# Shaping a nanobody against Pasteurella multocida PM0489

The surface this nanobody covers on UPF0275 protein PM0489, from Pasteurella multocida, spans strands, a helix and neighboring loops, with hydrophobic side chains set among polar and charged ones. Every structure and effect described here is predicted, and none comes from measurement.

Target sequence: MILSFEYINSFNRLIPICDSCSNYPIGSYVATYIRLFGKNEFEEKGIYDDIVNISIENEFVGFDGIDAFIEGDKVRIGFYLYGKGDEPEDYDPEESEFEIIDRKELIYILKRWKVFIHKPITDPHYQEIIDTKEAYL

Starting nanobody: QLQLVESGGGLVQAGGSLRLSCTASGSIFIMGWFRQGPGKEREFVASIHWFSGSTYYVDSVKGRFTISRDNAKNTLYLQMNSLKSEDTAVYYCAALGLFPSELGLHWGKGTRVTVSS

In silico complex, binder last:
Amino acid sequence: MILSFEYINSFNRLIPICDSCSNYPIGSYVATYIRLFGKNEFEEKGIYDDIVNISIENEFVGFDGIDAFIEGDKVRIGFYLYGKGDEPEDYDPEESEFEIIDRKELIYILKRWKVFIHKPITDPHYQEIIDTKEAYL
Amino acid sequence: QLQLVESGGGLVQAGGSLRLSCTASGSIFIMGWFRQGPGKEREFVASIHWFSGSTYYVDSVKGRFTISRDNAKNTLYLQMNSLKSEDTAVYYCAALGLFPSELGLHWGKGTRVTVSS
């Protein structure tokens, strides 16, 4: 998938935005998930550390209001998701909305996002275009 | 459409407290408060990242105002303490929607706060 990193001017500041450059809805859930990582999410032990630690094979790595699950070498990201075996009795999987990304691709993009949000802002029009397949090069 | 409805404005004495609420009708990325005082331009007050809970404040309200949210009620709050006459304004709720089609700022109609001496 192809993602963009850029800034929008809102709420009295330049806000880092990750968005999908692919045809909707491809990459939309991944882009939404990535832009929720602020500096604290990288500097404090938490879900980023769980994602990059490949010995963790199953774990919830979502935010309040967006679900994400490590499932081996894949991550499921979306809404109305539950961990395997934790589904409520009345769970309807057809009500879930999600994308699956290779964990290696997610790690690569999160590392690029970490660098992007820690950069001093010298050009408010600065943009990065990232192909997640770069994770394999 | 993302719609925002404010409440909780009113008249309060200097040194007093007031809590504003704003209920949203859609999925949110960032919500916050702006205000417009008499004869002034609309100014930023505070914002909260909806999912992470990260907050940002203008310097003039730090330590006196607290922004918070209740995800279950899709509701934003502004707790205003140690109110000053300079805080007299119409307070506007604002939001960036979660989805790309809603990333433009959405505005509420405002709620009036008057701080008397």
């Amino acid at each position: 998938m192809i993602l963009s990193f850029e800034y929008i001017n809102s709420f009295n500041r330049l806000i880092p935005i990750c968005d999908s450059c692919s045809n909707y809805p491809i990459g939309s859930y991944v882009a939404t998930y990535i832009r929720l990582f602020g500096k604290n999410e990288f500097e404090e032990k938490g879900i980023y550390d769980d994602i990059v630690n490949i010995s963790i094979e199953n774990e919830f790595v979502g935010f309040d209001g967006i679900d994400a699950f490590i499932e081996g070498d894949k991550v499921r990201i979306g809404f109305y998701l539950y961990g395997k075996g934790d589904e409520p009795e009345d769970y309807d999987p057809e009500e879930s909305e999600f994308e699956i990304i290779d964990r290696k691709e997610l790690i690569y993009i999160l590392k690029r996002w970490k660098v992007f949000i820690h950069k001093p802002i010298t050009d408010p029009h600065y943009q990065e275009i990232i192909d997640t397949k770069e994770a394999y090069l | 459409q993302l719609q925002l409805v404010e409440s909780g404005g009113g008249l309060v004495q200097a040194g007093g407290s007031l809590r504003l609420s704003c209920t949203a009708s859609g999925s949110i990325f960032i919500m916050g408060w702006f205000r417009q005082g008499p004869g002034k331009e609309r100014e930023f007050v505070a914002s909260i990242h909806w999912f992470s809970g990260s907050t940002y404040y203008v310097d003039s309200v730090k330590g006196r105002f607290t922004i918070s949210r209740d995800n279950a009620k899709n509701t934003l709050y502004l707790q205003m303490n140690s109110l000053k006459s300079e805080d007299t304004a119409v307070y506007y709720c604002a939001a960036l929607g979660l989805f790309p089609s809603e990333l433009g700022l959405h505005w509420g109609k405002g709620t009036r706060v008057t701080v008397s001496s």

Residues are numbered sequentially along each chain, without an antibody numbering scheme. Each round alters the reference, meaning the best design so far.

## Round 1: L96D

Binder Leu96 rests against target Ile8, on a strand, and Phe11, in a loop. What happens when it becomes aspartate?

Prediction: The substitution is predicted to be damaging, and the starting design stays. Asp96 hydrogen-bonds to target Ser10 but gives up leucine's packing, probably a poor trade in hydrophobic surroundings.

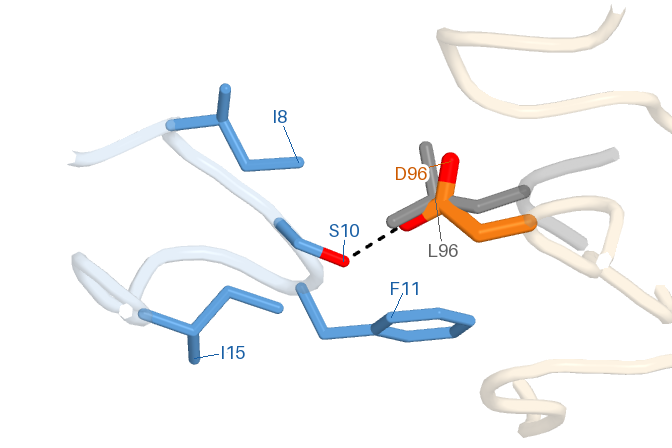
L96D near target Ile8, Ser10 and Phe11, with the old side chain gray, the new one orange and target residues blue. Only one of the repeated predictions is pictured each time, with dashes for its possible hydrogen bonds; a bond that most other predictions lack is treated as absent in the text.

## Round 2: F51S/L105E

Binder Phe51 lies against target Leu36 and loop residues Phe63, Asp64 and Gly65, while binder Leu105 touches target Phe11. How do serine and glutamate fare in their places?

Prediction: A large predicted gain makes this the reference. Ser51 only grazes target Phe63, and Glu105 hydrogen-bonds to target Ser10. Binder Leu98 and Leu103 gain contacts with target Gly65 and Arg35, respectively. Less bulk may let the binder settle differently, or the new bond may help, but neither substitution is tested alone.

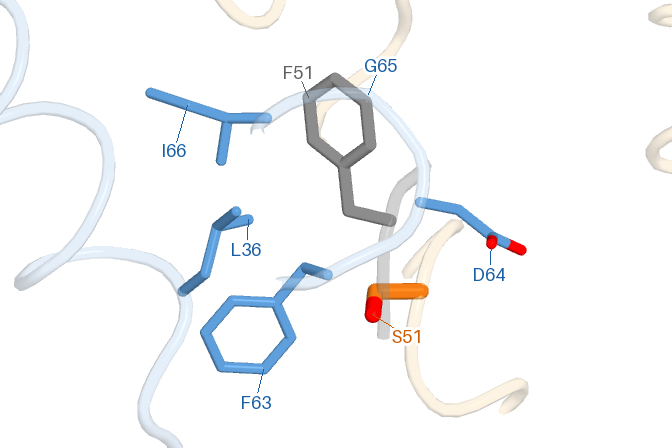
F51S beside target Leu36, Phe63, Asp64 and Gly65.

## Round 3: A94F

Binder Ala94 is among the residues surrounding target Phe11. What does a much larger phenylalanine do here?

Prediction: Predicted binding is sharply reduced, so alanine stays. Phe94 still touches target Phe11, but binder Phe44 and Ser47 lose their packing against it. The added ring likely crowds the pocket that receives the target's ring.

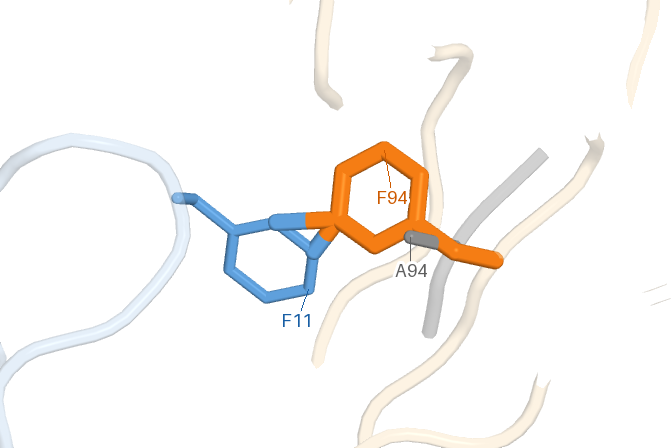
A94F next to target Phe11.

## Round 4: I30W/L103W

Binder Ile30 contacts target Phe11 and Ile15, and binder Leu103 contacts target Ile17 and Arg35. What if both become tryptophan?

Prediction: The pair brings a large predicted loss and is dropped. Trp30 additionally reaches target Arg13, and Trp103 target Ile8. However, binder Phe29 leaves target Leu36, and binder Ser47 loses its hydrogen bond to target Arg13. Either bulky ring could be displacing its neighbors.

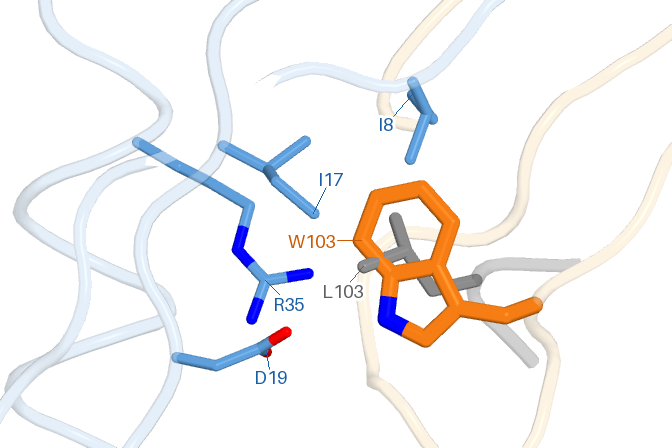
L103W among target Ile8, Ile17, Asp19 and Arg35.

## Round 5: L98D

Binder Leu98 sits against Thr32 and Leu36 of the target helix and against target Gly65, with a backbone hydrogen bond to target Arg35. How does aspartate compare?

Prediction: It is predicted to be very damaging, and leucine remains. Asp98 forms a salt bridge with target Arg35, but the packing disappears. The charge pair apparently cannot repay the lost hydrophobic contact.

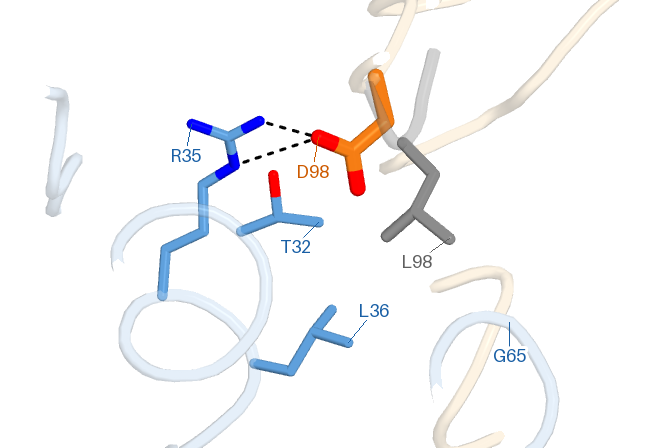
L98D with target Thr32, Arg35, Leu36 and Gly65.

## Round 6: M31F

Binder Met31 has only marginal contact with target Phe11. Does switching to phenylalanine matter?

Prediction: Predicted binding is essentially unchanged, and methionine is kept. Phe31 is just as peripheral to target Phe11, which may explain the indifference.

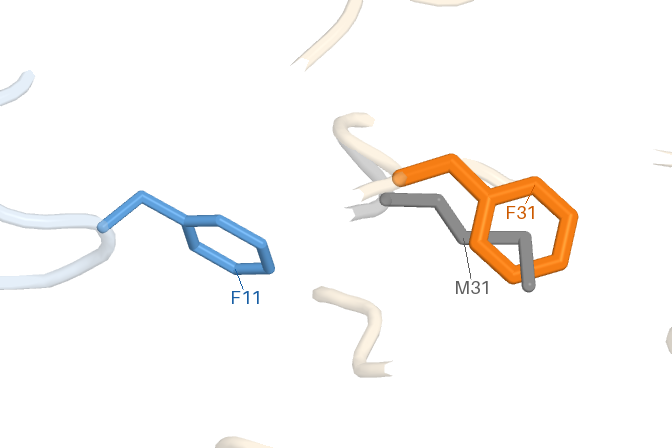
M31F near target Phe11.

## Round 7: L96D/P100S

Binder Leu96 touches target Ile8, Ser10 and Phe11, while binder Pro100 skims the target helix at Ser28, Thr32 and Arg35. What comes of pairing aspartate at 96 with serine at 100?

Prediction: The result is a predicted loss, leaving the reference as it is. Asp96 bonds to target Ser10 and touches Phe11 but loses Ile8. Ser100 hydrogen-bonds to target Asp19 and Arg35. Round 1 makes aspartate the likely liability, though this pair does not reveal serine's own effect.

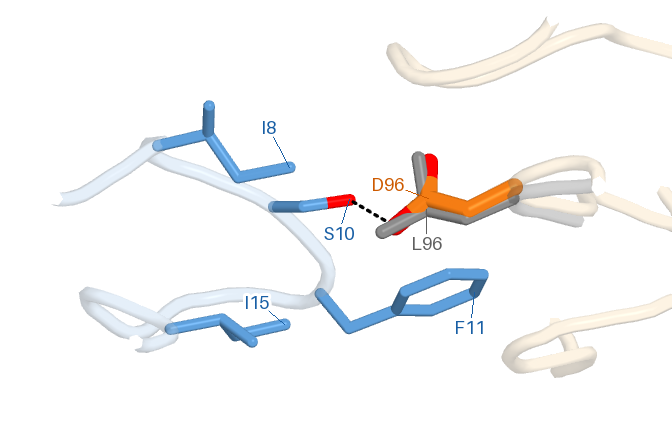
L96D alongside target Ile8, Ser10, Phe11 and Ile15.

## Round 8: F99R

Binder Phe99 leans on target Thr32 and Phe79. What follows when arginine replaces it?

Prediction: Predicted binding is improved, and Arg99 joins the reference. It keeps contact with target Phe79, hydrogen-bonds to target Tyr80 and forms a salt bridge with target Glu97. Arginine plausibly suits this spot because its long stem can pack while its charged tip reaches the acid.

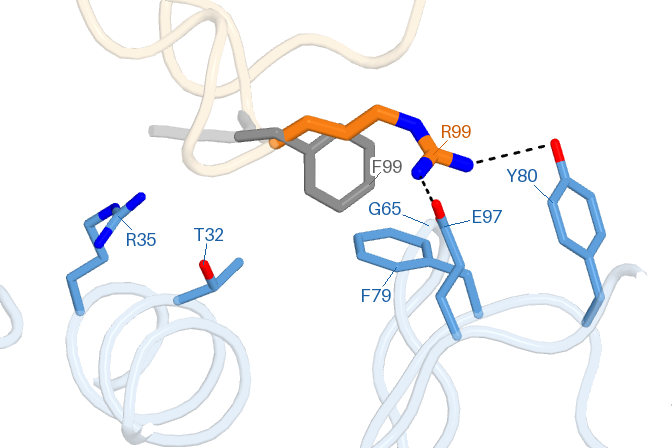
F99R amid target Thr32, Phe79, Tyr80 and Glu97.

## Round 9: S47W/L96S

Binder Ser47 touches target Phe11 and hydrogen-bonds to target Arg13, while binder Leu96 meets target Ile8 and Phe11. What is the effect of tryptophan at 47 with serine at 96?

Prediction: The predicted loss is large, and neither is kept. The binder cannot be placed reliably on the target, so contacts offer no explanation. Crowding at 47 and lost packing at 96 are both possible.

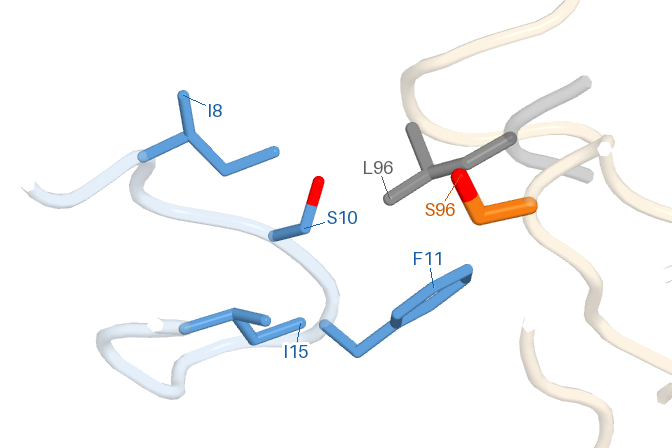
L96S with target Ile8, Ser10, Phe11 and Ile15.

## Round 10: P100S

In the current reference, binder Pro100 rests on target Ser28. What does serine do on its own?

Prediction: It is predicted to be slightly advantageous and is carried forward. Ser100 hydrogen-bonds to target Asp19 and Arg35, while binder Arg99 loses its bond to target Tyr80. The small benefit could reflect release from proline's rigid backbone as much as the new bonds.

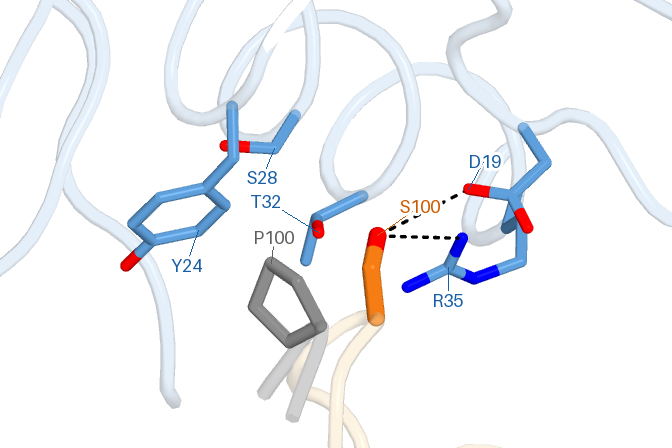
P100S near target Asp19, Ser28 and Arg35.

## Round 11: R99F

Binder Arg99 contacts target Phe79 and pairs with target Glu97. With serine now next door, how does phenylalanine fare?

Prediction: Predicted binding is reduced, so arginine stays. Phe99 packs against target Tyr29, Thr32 and Phe79, but the salt bridge is gone, as is binder Ser100's bond to target Arg35. Together with round 8, this suggests that charge pairing is worth more here than extra packing.

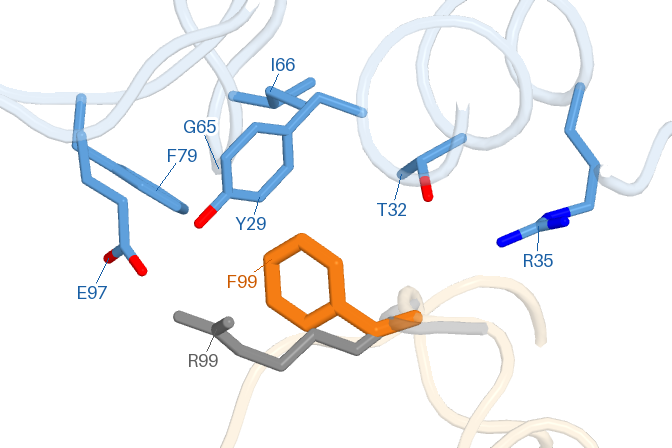
R99F among target Tyr29, Thr32, Phe79 and Glu97.

## Round 12: M31Y/R99E

Binder Met31 brushes target Phe11, and binder Arg99 engages target Phe79 and Glu97. What if they become tyrosine and glutamate?

Prediction: The combination is predicted to be severely damaging and is discarded. No dependable binding arrangement emerges. Repulsion between binder Glu99 and target Glu97 is a reasonable guess, but the tyrosine may also contribute.

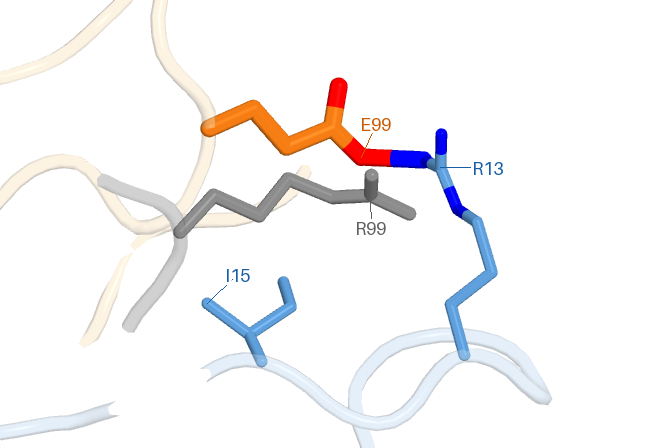
R99E, with the old binder laid onto the new pose and target Arg13 and Ile15 shown.

## Round 13: S100G

Binder Ser100 hydrogen-bonds to target Asp19 and Arg35. What happens with glycine, which has no side chain?

Prediction: Glycine is predicted to be tolerated, with no clear difference, and serine is retained. Gly100 makes only glancing contact with target Thr32 and Arg35. Serine's bonds therefore seem to add little, and removing proline may be what counts.

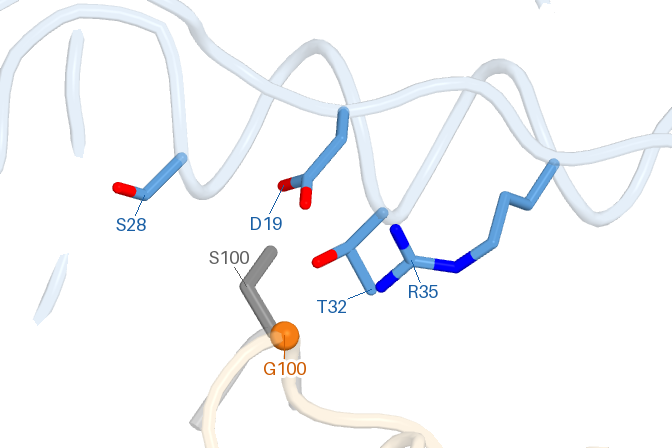
S100G beside target Asp19, Ser28, Thr32 and Arg35.

## Round 14: H49Y

Binder His49 has no consistent target contact in the reference. Does tyrosine alter the picture?

Prediction: There is no appreciable predicted gain or loss, so histidine remains. Tyr49 just reaches target Arg13 and Ile15, while binder Ser47 loses its bond to that arginine. These changes may be minor or may cancel.

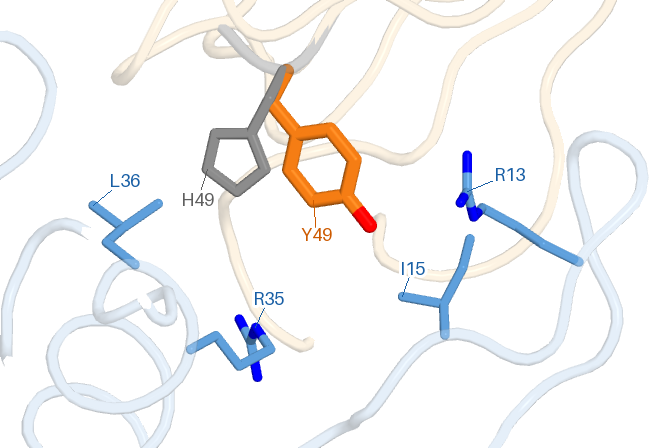
H49Y near target Arg13, Ile15, Arg35 and Leu36.

## Round 15: F29Y

Binder Phe29 nestles against target Ile15, Arg35 and Leu36. What does tyrosine's extra hydroxyl do?

Prediction: Predicted binding stays about level, and the reference stands. Binder Tyr29 hydrogen-bonds to the backbone of target Arg35 and still packs against target Arg35 and Leu36, but no longer Ile15. The exchange appears roughly even.

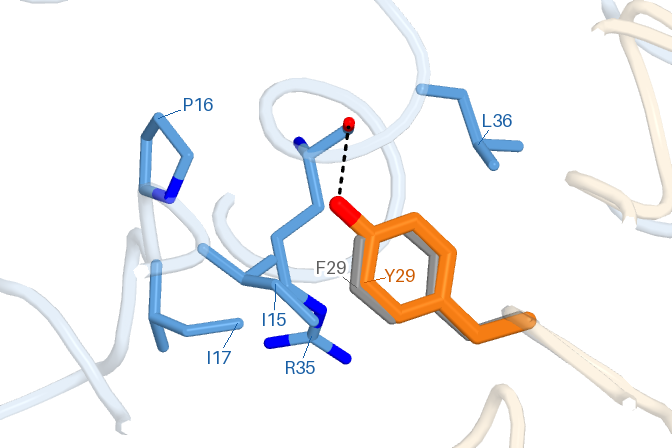
F29Y with target Ile15, Arg35 and Leu36.

## The final design: F51S/F99R/P100S/L105E

The best design is the reference from round 10. It shows a large predicted gain over the start, and its interface is modeled with confidence.

Final sequence: QLQLVESGGGLVQAGGSLRLSCTASGSIFIMGWFRQGPGKEREFVASIHWSSGSTYYVDSVKGRFTISRDNAKNTLYLQMNSLKSEDTAVYYCAALGLRSSELGEHWGKGTRVTVSS

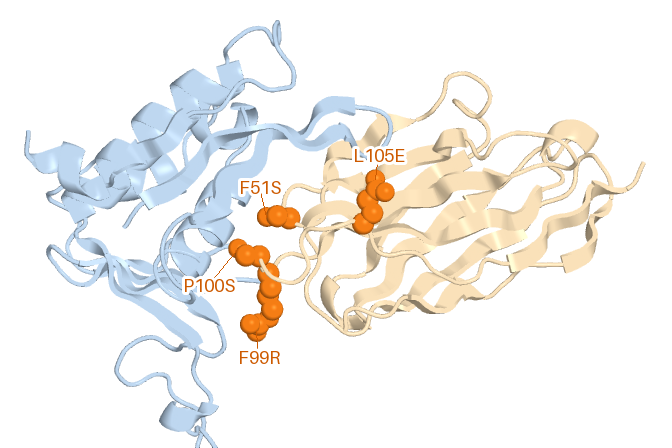
The final complex, with the target pale blue, the binder pale orange and side chains that differ from the start as orange spheres.

## What this target wants from a binder

The predictions favor a close-fitting, mostly hydrophobic pocket around target Phe11, built from binder Ile30, Phe34, Phe44, Ser47, Ala94 and Leu96. Along the target helix, they favor leucine at binder position 98 and accept phenylalanine or tyrosine at 29.

Polar side chains suit particular places. Binder position 99 does best with arginine facing target Glu97, while 100 accepts serine or glycine. Small Ser51 and acidic Glu105 on the binder are favored as a pair.

The predictions argue against aspartate at binder positions 96 and 98, even where it makes a polar bond, and against a large ring at 94. I30W/L103W, S47W/L96S and M31Y/R99E are also disfavored as combinations. On this surface, a new contact seldom appears to make up for disturbing the hydrophobic center of the interface.